Nanobody variants against a glyoxalase from Anaerolineae

The surface covered by this nanobody (VHH), on a glyoxalase from Anaerolineae, consisted mainly of β-strands and neighboring loops, with hydrophobic side chains set among polar and charged ones. All structures and effects on binding described here were computed, and only experiments could confirm them.

Target sequence: MRLRLELFVKSVPESADFYTRVLGFETVSYQPDNYSVFRLGEIQIALQDRAQLPDDHPLKPQHDERSGLAVEIVLEVDDLDATYARVQNANWPIADELGKRPWGTRDFRVIDPNGLYIRVNELTQ

Starting nanobody: QVQLQESGGGLVQAGGSLRLSCAASGSIDEIFNTGWYRQAPGKLRELVAAITSFGLANYADSVKGRFTISRDNAKNTVYLQMNSLKAEDTAVYYCNAIIDVDGVVGNYWGQGTQVTVSS

A model of the two together, with the target as the first chain:
Amino acid sequence: MRLRLELFVKSVPESADFYTRVLGFETVSYQPDNYSVFRLGEIQIALQDRAQLPDDHPLKPQHDERSGLAVEIVLEVDDLDATYARVQNANWPIADELGKRPWGTRDFRVIDPNGLYIRVNELTQ
Amino acid sequence: QVQLQESGGGLVQAGGSLRLSCAASGSIDEIFNTGWYRQAPGKLRELVAAITSFGLANYADSVKGRFTISRDNAKNTVYLQMNSLKAEDTAVYYCNAIIDVDGVVGNYWGQGTQVTVSS
Repeated sequence: MRLRLELFVKSVPESADFYTRVLGFETVSYQPDNYSVFRLGEIQIALQDRAQLPDDHPLKPQHDERSGLAVEIVLEVDDLDATYARVQNANWPIADELGKRPWGTRDFRVIDPNGLYIRVNELTQ
Repeated sequence: QVQLQESGGGLVQAGGSLRLSCAASGSIDEIFNTGWYRQAPGKLRELVAAITSFGLANYADSVKGRFTISRDNAKNTVYLQMNSLKAEDTAVYYCNAIIDVDGVVGNYWGQGTQVTVSS
């Protein structure tokens, strides 16, 4: 079984810049007026412009609606400190600073350009 | 390996019609997005039309109302119905698809088919 994320975003160039430059995803295909695909390890994310959705489509955001309400995306990375440094060097705002949590693991948090809450967690067994 | 094969190109009078087909062959798990690009001599390759796996179509402004994209997922084939053709539609038309092959998603292109619209 595999999970794939398909995101309908405000701006494909802006989201692609975040996932590639800030988080280190590789570009599989960049077609901003069509369908763009990015990969990090086993994770695949597709980006489509939300403007391409018909107004009555179930995935069409209501006026200025924040994406991903009640969803936290957890990325488990091999080198948390290197990933944190990458995000800092990209000058992307840190939503919650790198630290050890009460439940025992280290993470930090960022928000993507669409409002998606992302927890970057150290890899566990 | 995966191959995309275009067909249906040729010479047509202005105002006429052509239907392009692109069949994907090989070991294919899923085709996510597929469509057509074109390139005229001395110009950059441009998107003509694309269609998602759930049927959402997107068109270049220059072809809206004249071209229709459709797909037959059972046959792994995408079609471009080209009506009211103009001389400026003359180009090599390339099939493009984003394809999952055994868990690896890749970007694939056909070899191209010539469309020539004469006055």

Residues were numbered sequentially along each chain, without an antibody numbering scheme. Every change was made in the nanobody, and each variant was compared with the parent, meaning the best design up to that point. The first parent was the starting nanobody, which could not be placed reliably on the target.

N33Y/F54I/N96T/I98L, spread over all three CDRs, was computed to be unfavorable. It put an aromatic ring into CDR1, took one out of CDR2 and reshaped two CDR3 side chains. Neither parent nor variant had a dependable binding mode, so contacts could not explain the loss.

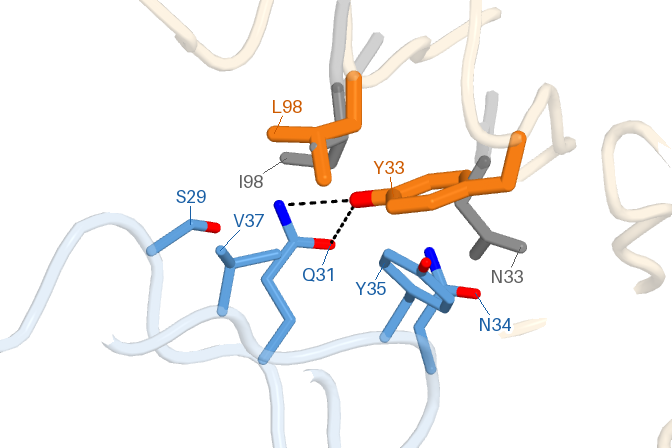
N33Y and I98L near target S29, Q31, N34, Y35 and V37, with old side chains in gray, new ones in orange and target residues in blue. Dashes in these pictures mark polar contacts in a single prediction; the discussion ignores those that don't recur across predictions.

F54L left predicted binding about the same. This CDR2 position stayed hydrophobic while losing its ring, and the nanobody's placement remained uncertain. The change was not kept.

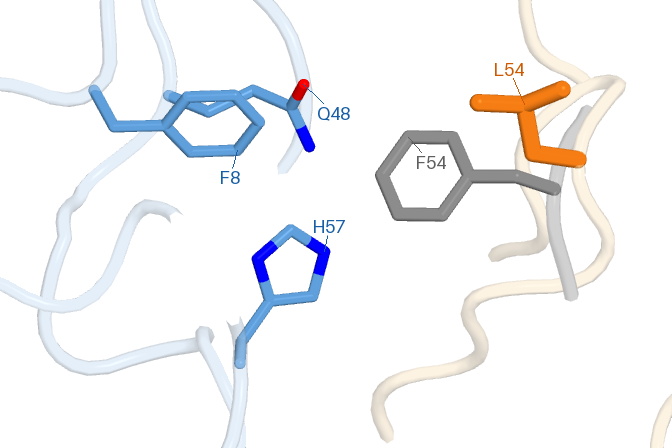
F54L with target F8, Q48 and H57.

The N96L variant was expected to be a weaker binder. Leucine resembles asparagine in size, but its side chain cannot form hydrogen bonds. Whether that mattered at the base of CDR3 could not be judged without a trustworthy model of the complex.

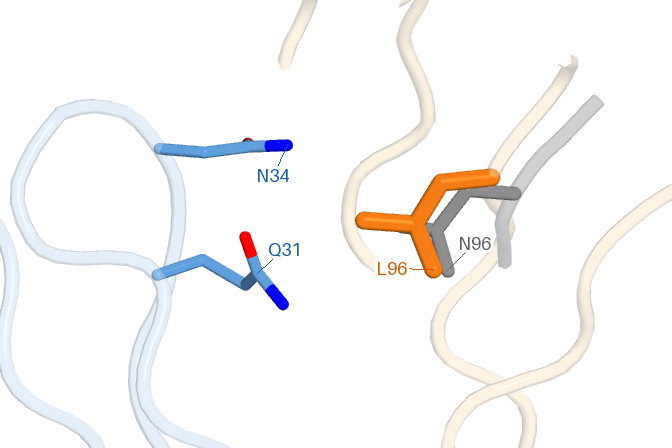
N96L beside target Q31 and N34.

V104R, in CDR3, was predicted to stabilize the complex, and this variant became the parent. The nanobody now had a well-defined position on the target. Its R104 lay close to target R39, however, and two positive charges would ordinarily repel, so this contact did not account for the gain.

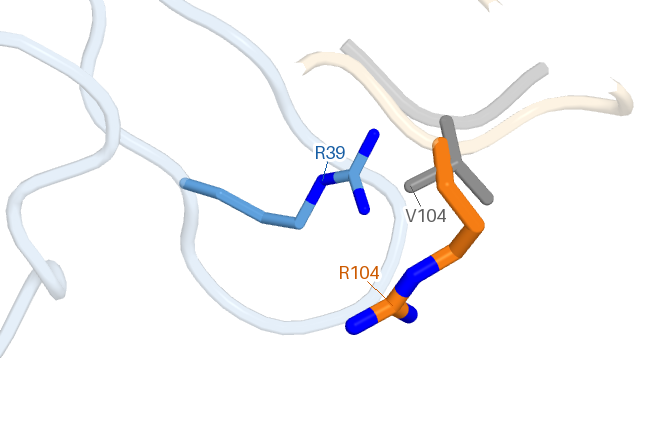
V104R and target R39.

With D100T, the complex was predicted to be less stable. In the parent, D100 of CDR3 formed a salt bridge with target R2, whereas threonine only grazed that arginine. Losing the charge pair was the likely cost, and D100 stayed.

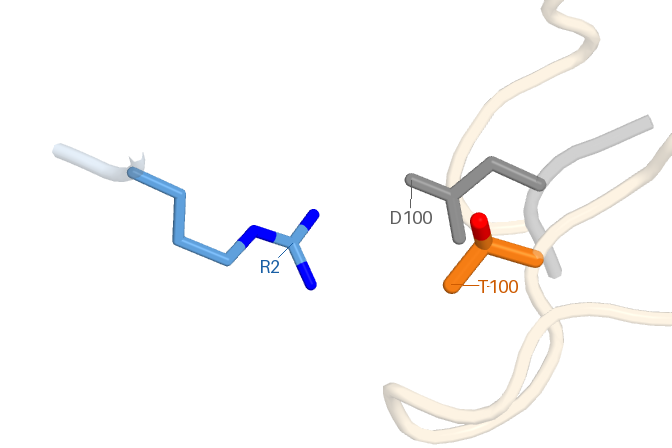
D100T next to target R2.

N33M/L56F/N58A/I98F was computed to be strongly unfavorable. The parent's N33 and I98 both rested against target Y35, and its L56 lay on target F8 and L53. Its N58 hydrogen-bonded to the backbone of target D33 and touched target Q52. The variant could no longer be placed with confidence. Crowding by three larger side chains and loss of the hydrogen bond were plausible causes, but their shares could not be separated.

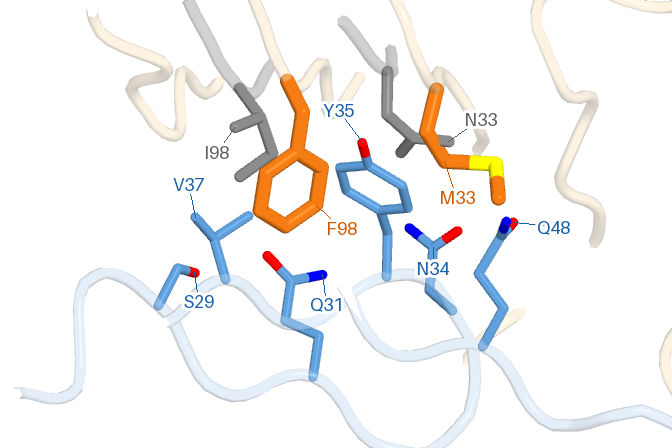
I98F and N33M among target S29, Q31, N34, Y35, V37 and Q48.

F32A/S53W gave a nanobody expected to bind more weakly. Beforehand, binder F32 had leaned on target R4 and Y35, and binder S53 had just reached target R4. Afterward the binding mode was unresolved. Alanine may have removed useful packing, tryptophan may have been too large for the serine's place, or both.

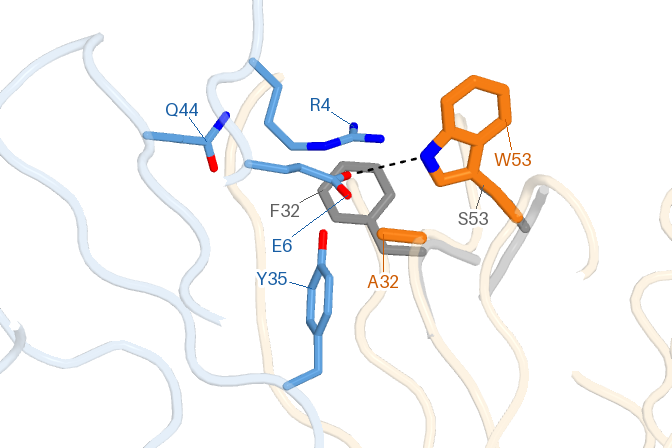
F32A and S53W with target R4, E6, Y35 and Q44.

D100R/R104A was predicted to destabilize the complex greatly. It replaced the acidic partner of target R2 with another arginine, and removed the binder arginine near target R39 whose introduction had helped earlier. No reliable arrangement emerged. Repulsion at position 100 was a reasonable suspect, although the change at 104 could also have contributed.

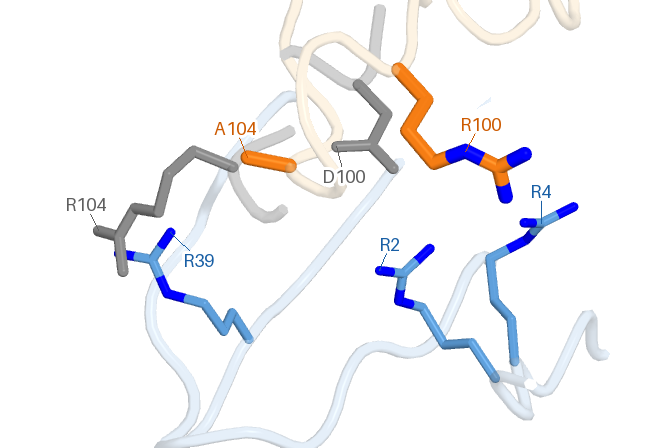
D100R and R104A with target R2, R4 and R39.

R104K/G106W was computed to be unfavorable. Lysine preserved the positive charge that had sat near target R39, while tryptophan replaced a glycine in glancing contact with target V28. The variant's position was uncertain. A large ring may not have fitted where there had been no side chain, but the lysine was not tested alone.

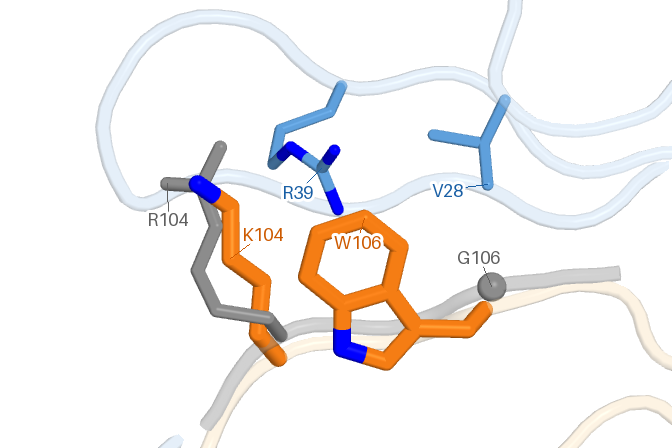
R104K and G106W near target V28 and R39.

For D100E/R104D/G106N/N107A, the computed effect was roughly neutral. The salt bridge from position 100 to target R2 gave way to a faint contact with target R4, and D104 only brushed target R39 despite their opposite charges. Binder A107 lacked the asparagine's hydrogen bond to target S29. Elsewhere, binder E30 lost its salt bridge to target R4, and binder N58 came away from target Q52. In return, binder N106 settled against target V28 and binder V105 against target V37. New packing seemed to offset the lost polar contacts, and the V104R design remained the parent.

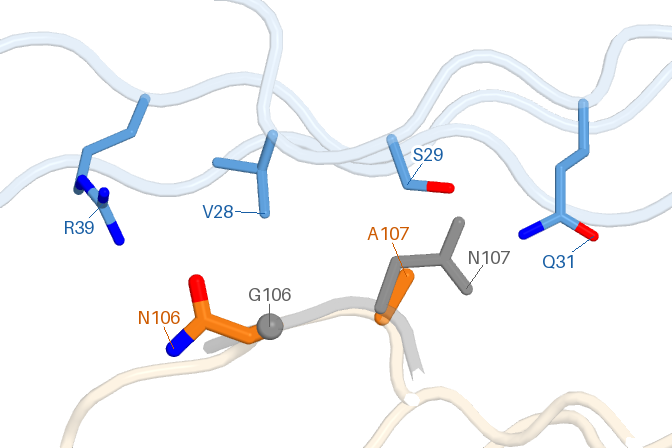
N107A and G106N with target V28, S29, Q31 and R39.

T52N, in CDR2, was predicted to destabilize the complex. The threonine had made only marginal contact with target Q48, and the variant had no dependable placement. So small a contact did little to explain the result, though the branched threonine may have supported the shape of the loop.

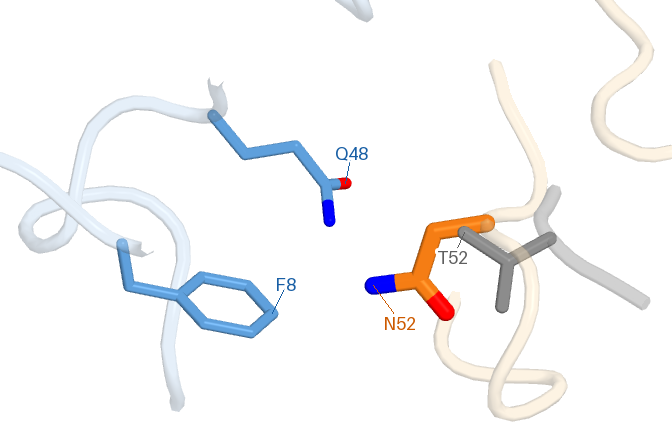
T52N near target F8 and Q48, with the variant laid onto the parent's pose.

The F32L/N107D variant was expected to be a much stronger binder, and it became the parent. Binder L32 lay against target R4 and Y35 as the phenylalanine had, and binder D107 retained both the packing and the hydrogen bond with target S29. Binder D100 actually lost its salt bridge to target R2, so the contacts offered no clear reason for so large a gain. Leucine may have fitted better, or the carboxylate may have accepted a stronger hydrogen bond, but neither change was isolated.

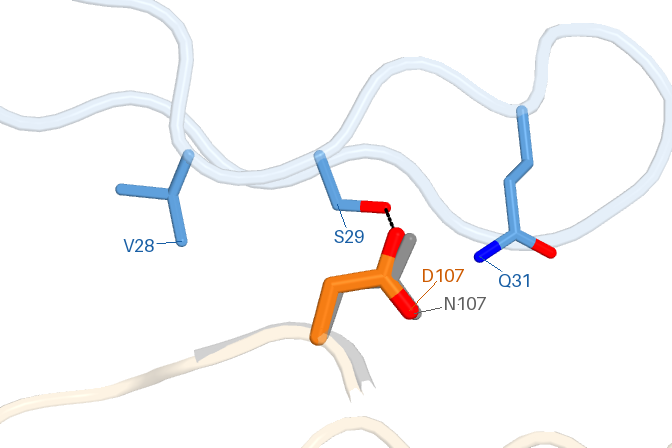
N107D beside target V28, S29 and Q31.

V105A was computed to be favorable and was carried forward. The valine had contacted target V37 and Q44 while its backbone hydrogen-bonded to target R39. Alanine gave up that packing but kept the backbone bond and added one to target Q44, and binder I98 gained contact with target S29 and V37. Removing a β-branched side chain may have let this stretch of CDR3 lie better against the target's strands.

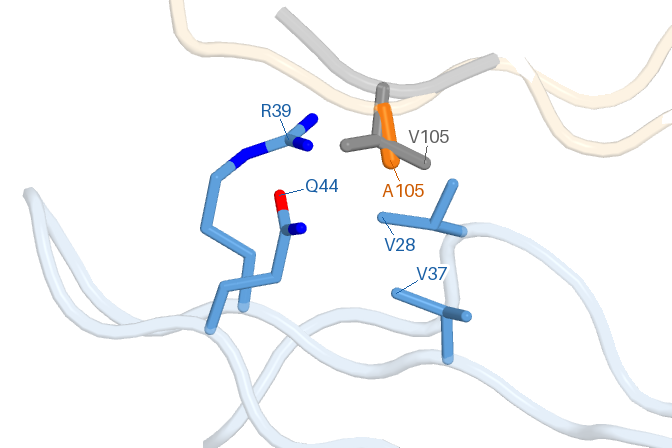
V105A with target V28, V37, R39 and Q44.

F54L, made on this newer parent, had no appreciable effect on predicted binding. The phenylalanine had only skimmed target E6, and the leucine found no lasting partner, so there was apparently little to lose or gain. The parent kept F54.

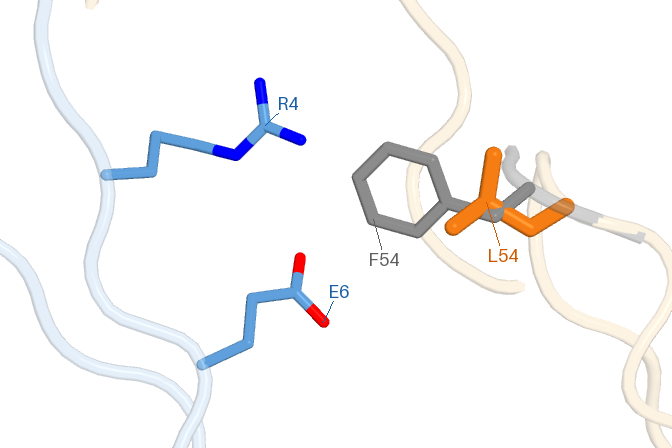
F54L near target R4 and E6.

F54L/A57P/D102R/A105W was predicted to stabilize the complex, and all four changes were kept. Binder W105 preserved the backbone hydrogen bonds to target R39 and Q44 and spread its ring over target R4, V37, Q44 and I45. Binder L54 now sat against target F8 and L53, and binder G103 gained a backbone hydrogen bond to target Q44, while binder I98 left target S29. Like the residues they replaced, P57 had no persistent target contact and R102 scarcely reached target R2. The tryptophan's packing was an attractive explanation, though it could not be credited separately. Its fit suggested that valine's earlier drawback had been shape more than size.

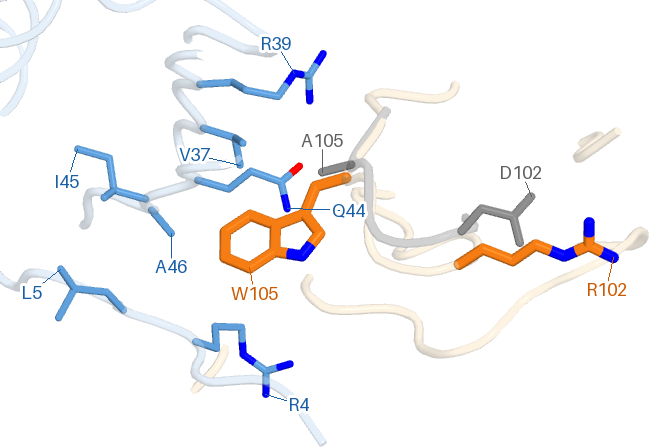
A105W and D102R with target R4, L5, V37, R39, Q44, I45 and A46.

S53A was computed to be about neutral and was not adopted. The serine had hydrogen-bonded to target E6, whereas alanine made no stable contact. That bond seemed to be worth little, perhaps because water could satisfy the glutamate equally well.

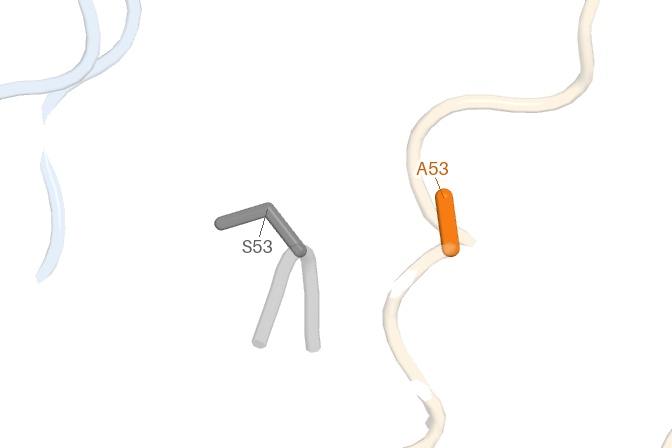
S53A, with the parent laid onto the variant's pose and no target residue close enough to be drawn.

The S53G/L56E/R102T/D107K variant was expected to be a far weaker binder. In the parent, S53 bonded to target E6, L56 rested on target P54, R102 lightly touched target R2, and D107 packed against and hydrogen-bonded to target S29. The variant had no credible binding mode. Since the serine's bond had appeared dispensable, suspicion fell more on the charge introduced at hydrophobic position 56 and the charge reversal at 107, although neither was tested alone.

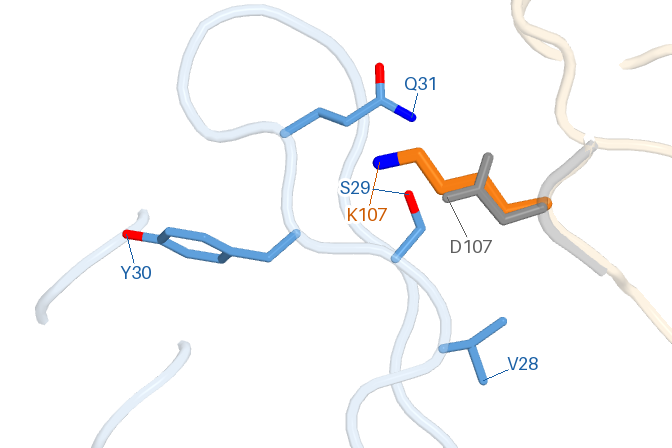
D107K near target V28, S29, Y30 and Q31, with the variant laid onto the parent's pose.

The best design overall was the one produced by F54L/A57P/D102R/A105W, which differed from the starting nanobody by F32L/F54L/A57P/D102R/V104R/V105W/N107D. It was expected to be a much stronger binder than the start, and its interface was modelled with confidence.

Final nanobody: QVQLQESGGGLVQAGGSLRLSCAASGSIDEILNTGWYRQAPGKLRELVAAITSLGLPNYADSVKGRFTISRDNAKNTVYLQMNSLKAEDTAVYYCNAIIDVRGRWGDYWGQGTQVTVSS

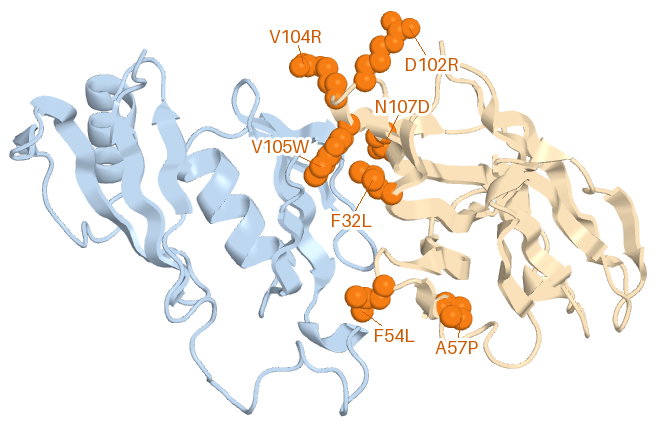
The whole final complex, with the target in pale blue, the binder in pale orange and side chains that differ from the start as orange spheres.

Overall, the predictions favored a binder whose CDR3 lay closely against the target's strands. Its backbone at 103 bonded to target Q44, and at 105 to target R39 and Q44. At 105, alanine was preferred to valine, and the best design had a tryptophan reaching across target R4, V37, Q44 and I45. Around it were a hydrogen-bond acceptor, D107, for target S29, an aliphatic I98 for target Y35 and V37, and an arginine at 104, favored over valine despite nearby target R39.

Outside CDR3, the favored design used medium-sized hydrophobic side chains: L32 on target R4 and Y35, L54 on target F8 and L53, and L56 on target P54, although leucine at 54 was neutral by itself. Polar residues completed the interface. Binder E30 paired with target R4, binder N33 bonded to target N34, binder Y37 and N96 to target Q31, and binder N58 to the backbone of target D33.

The predictions disfavored N96L, T52N and, while its position bridged to target R2, D100T. With less certainty, because the changes came in groups, they also argued against added bulk at binder positions 33, 53, 98 and 106, alanine at 32, an acid at 56, and positive charge at 100 or 107.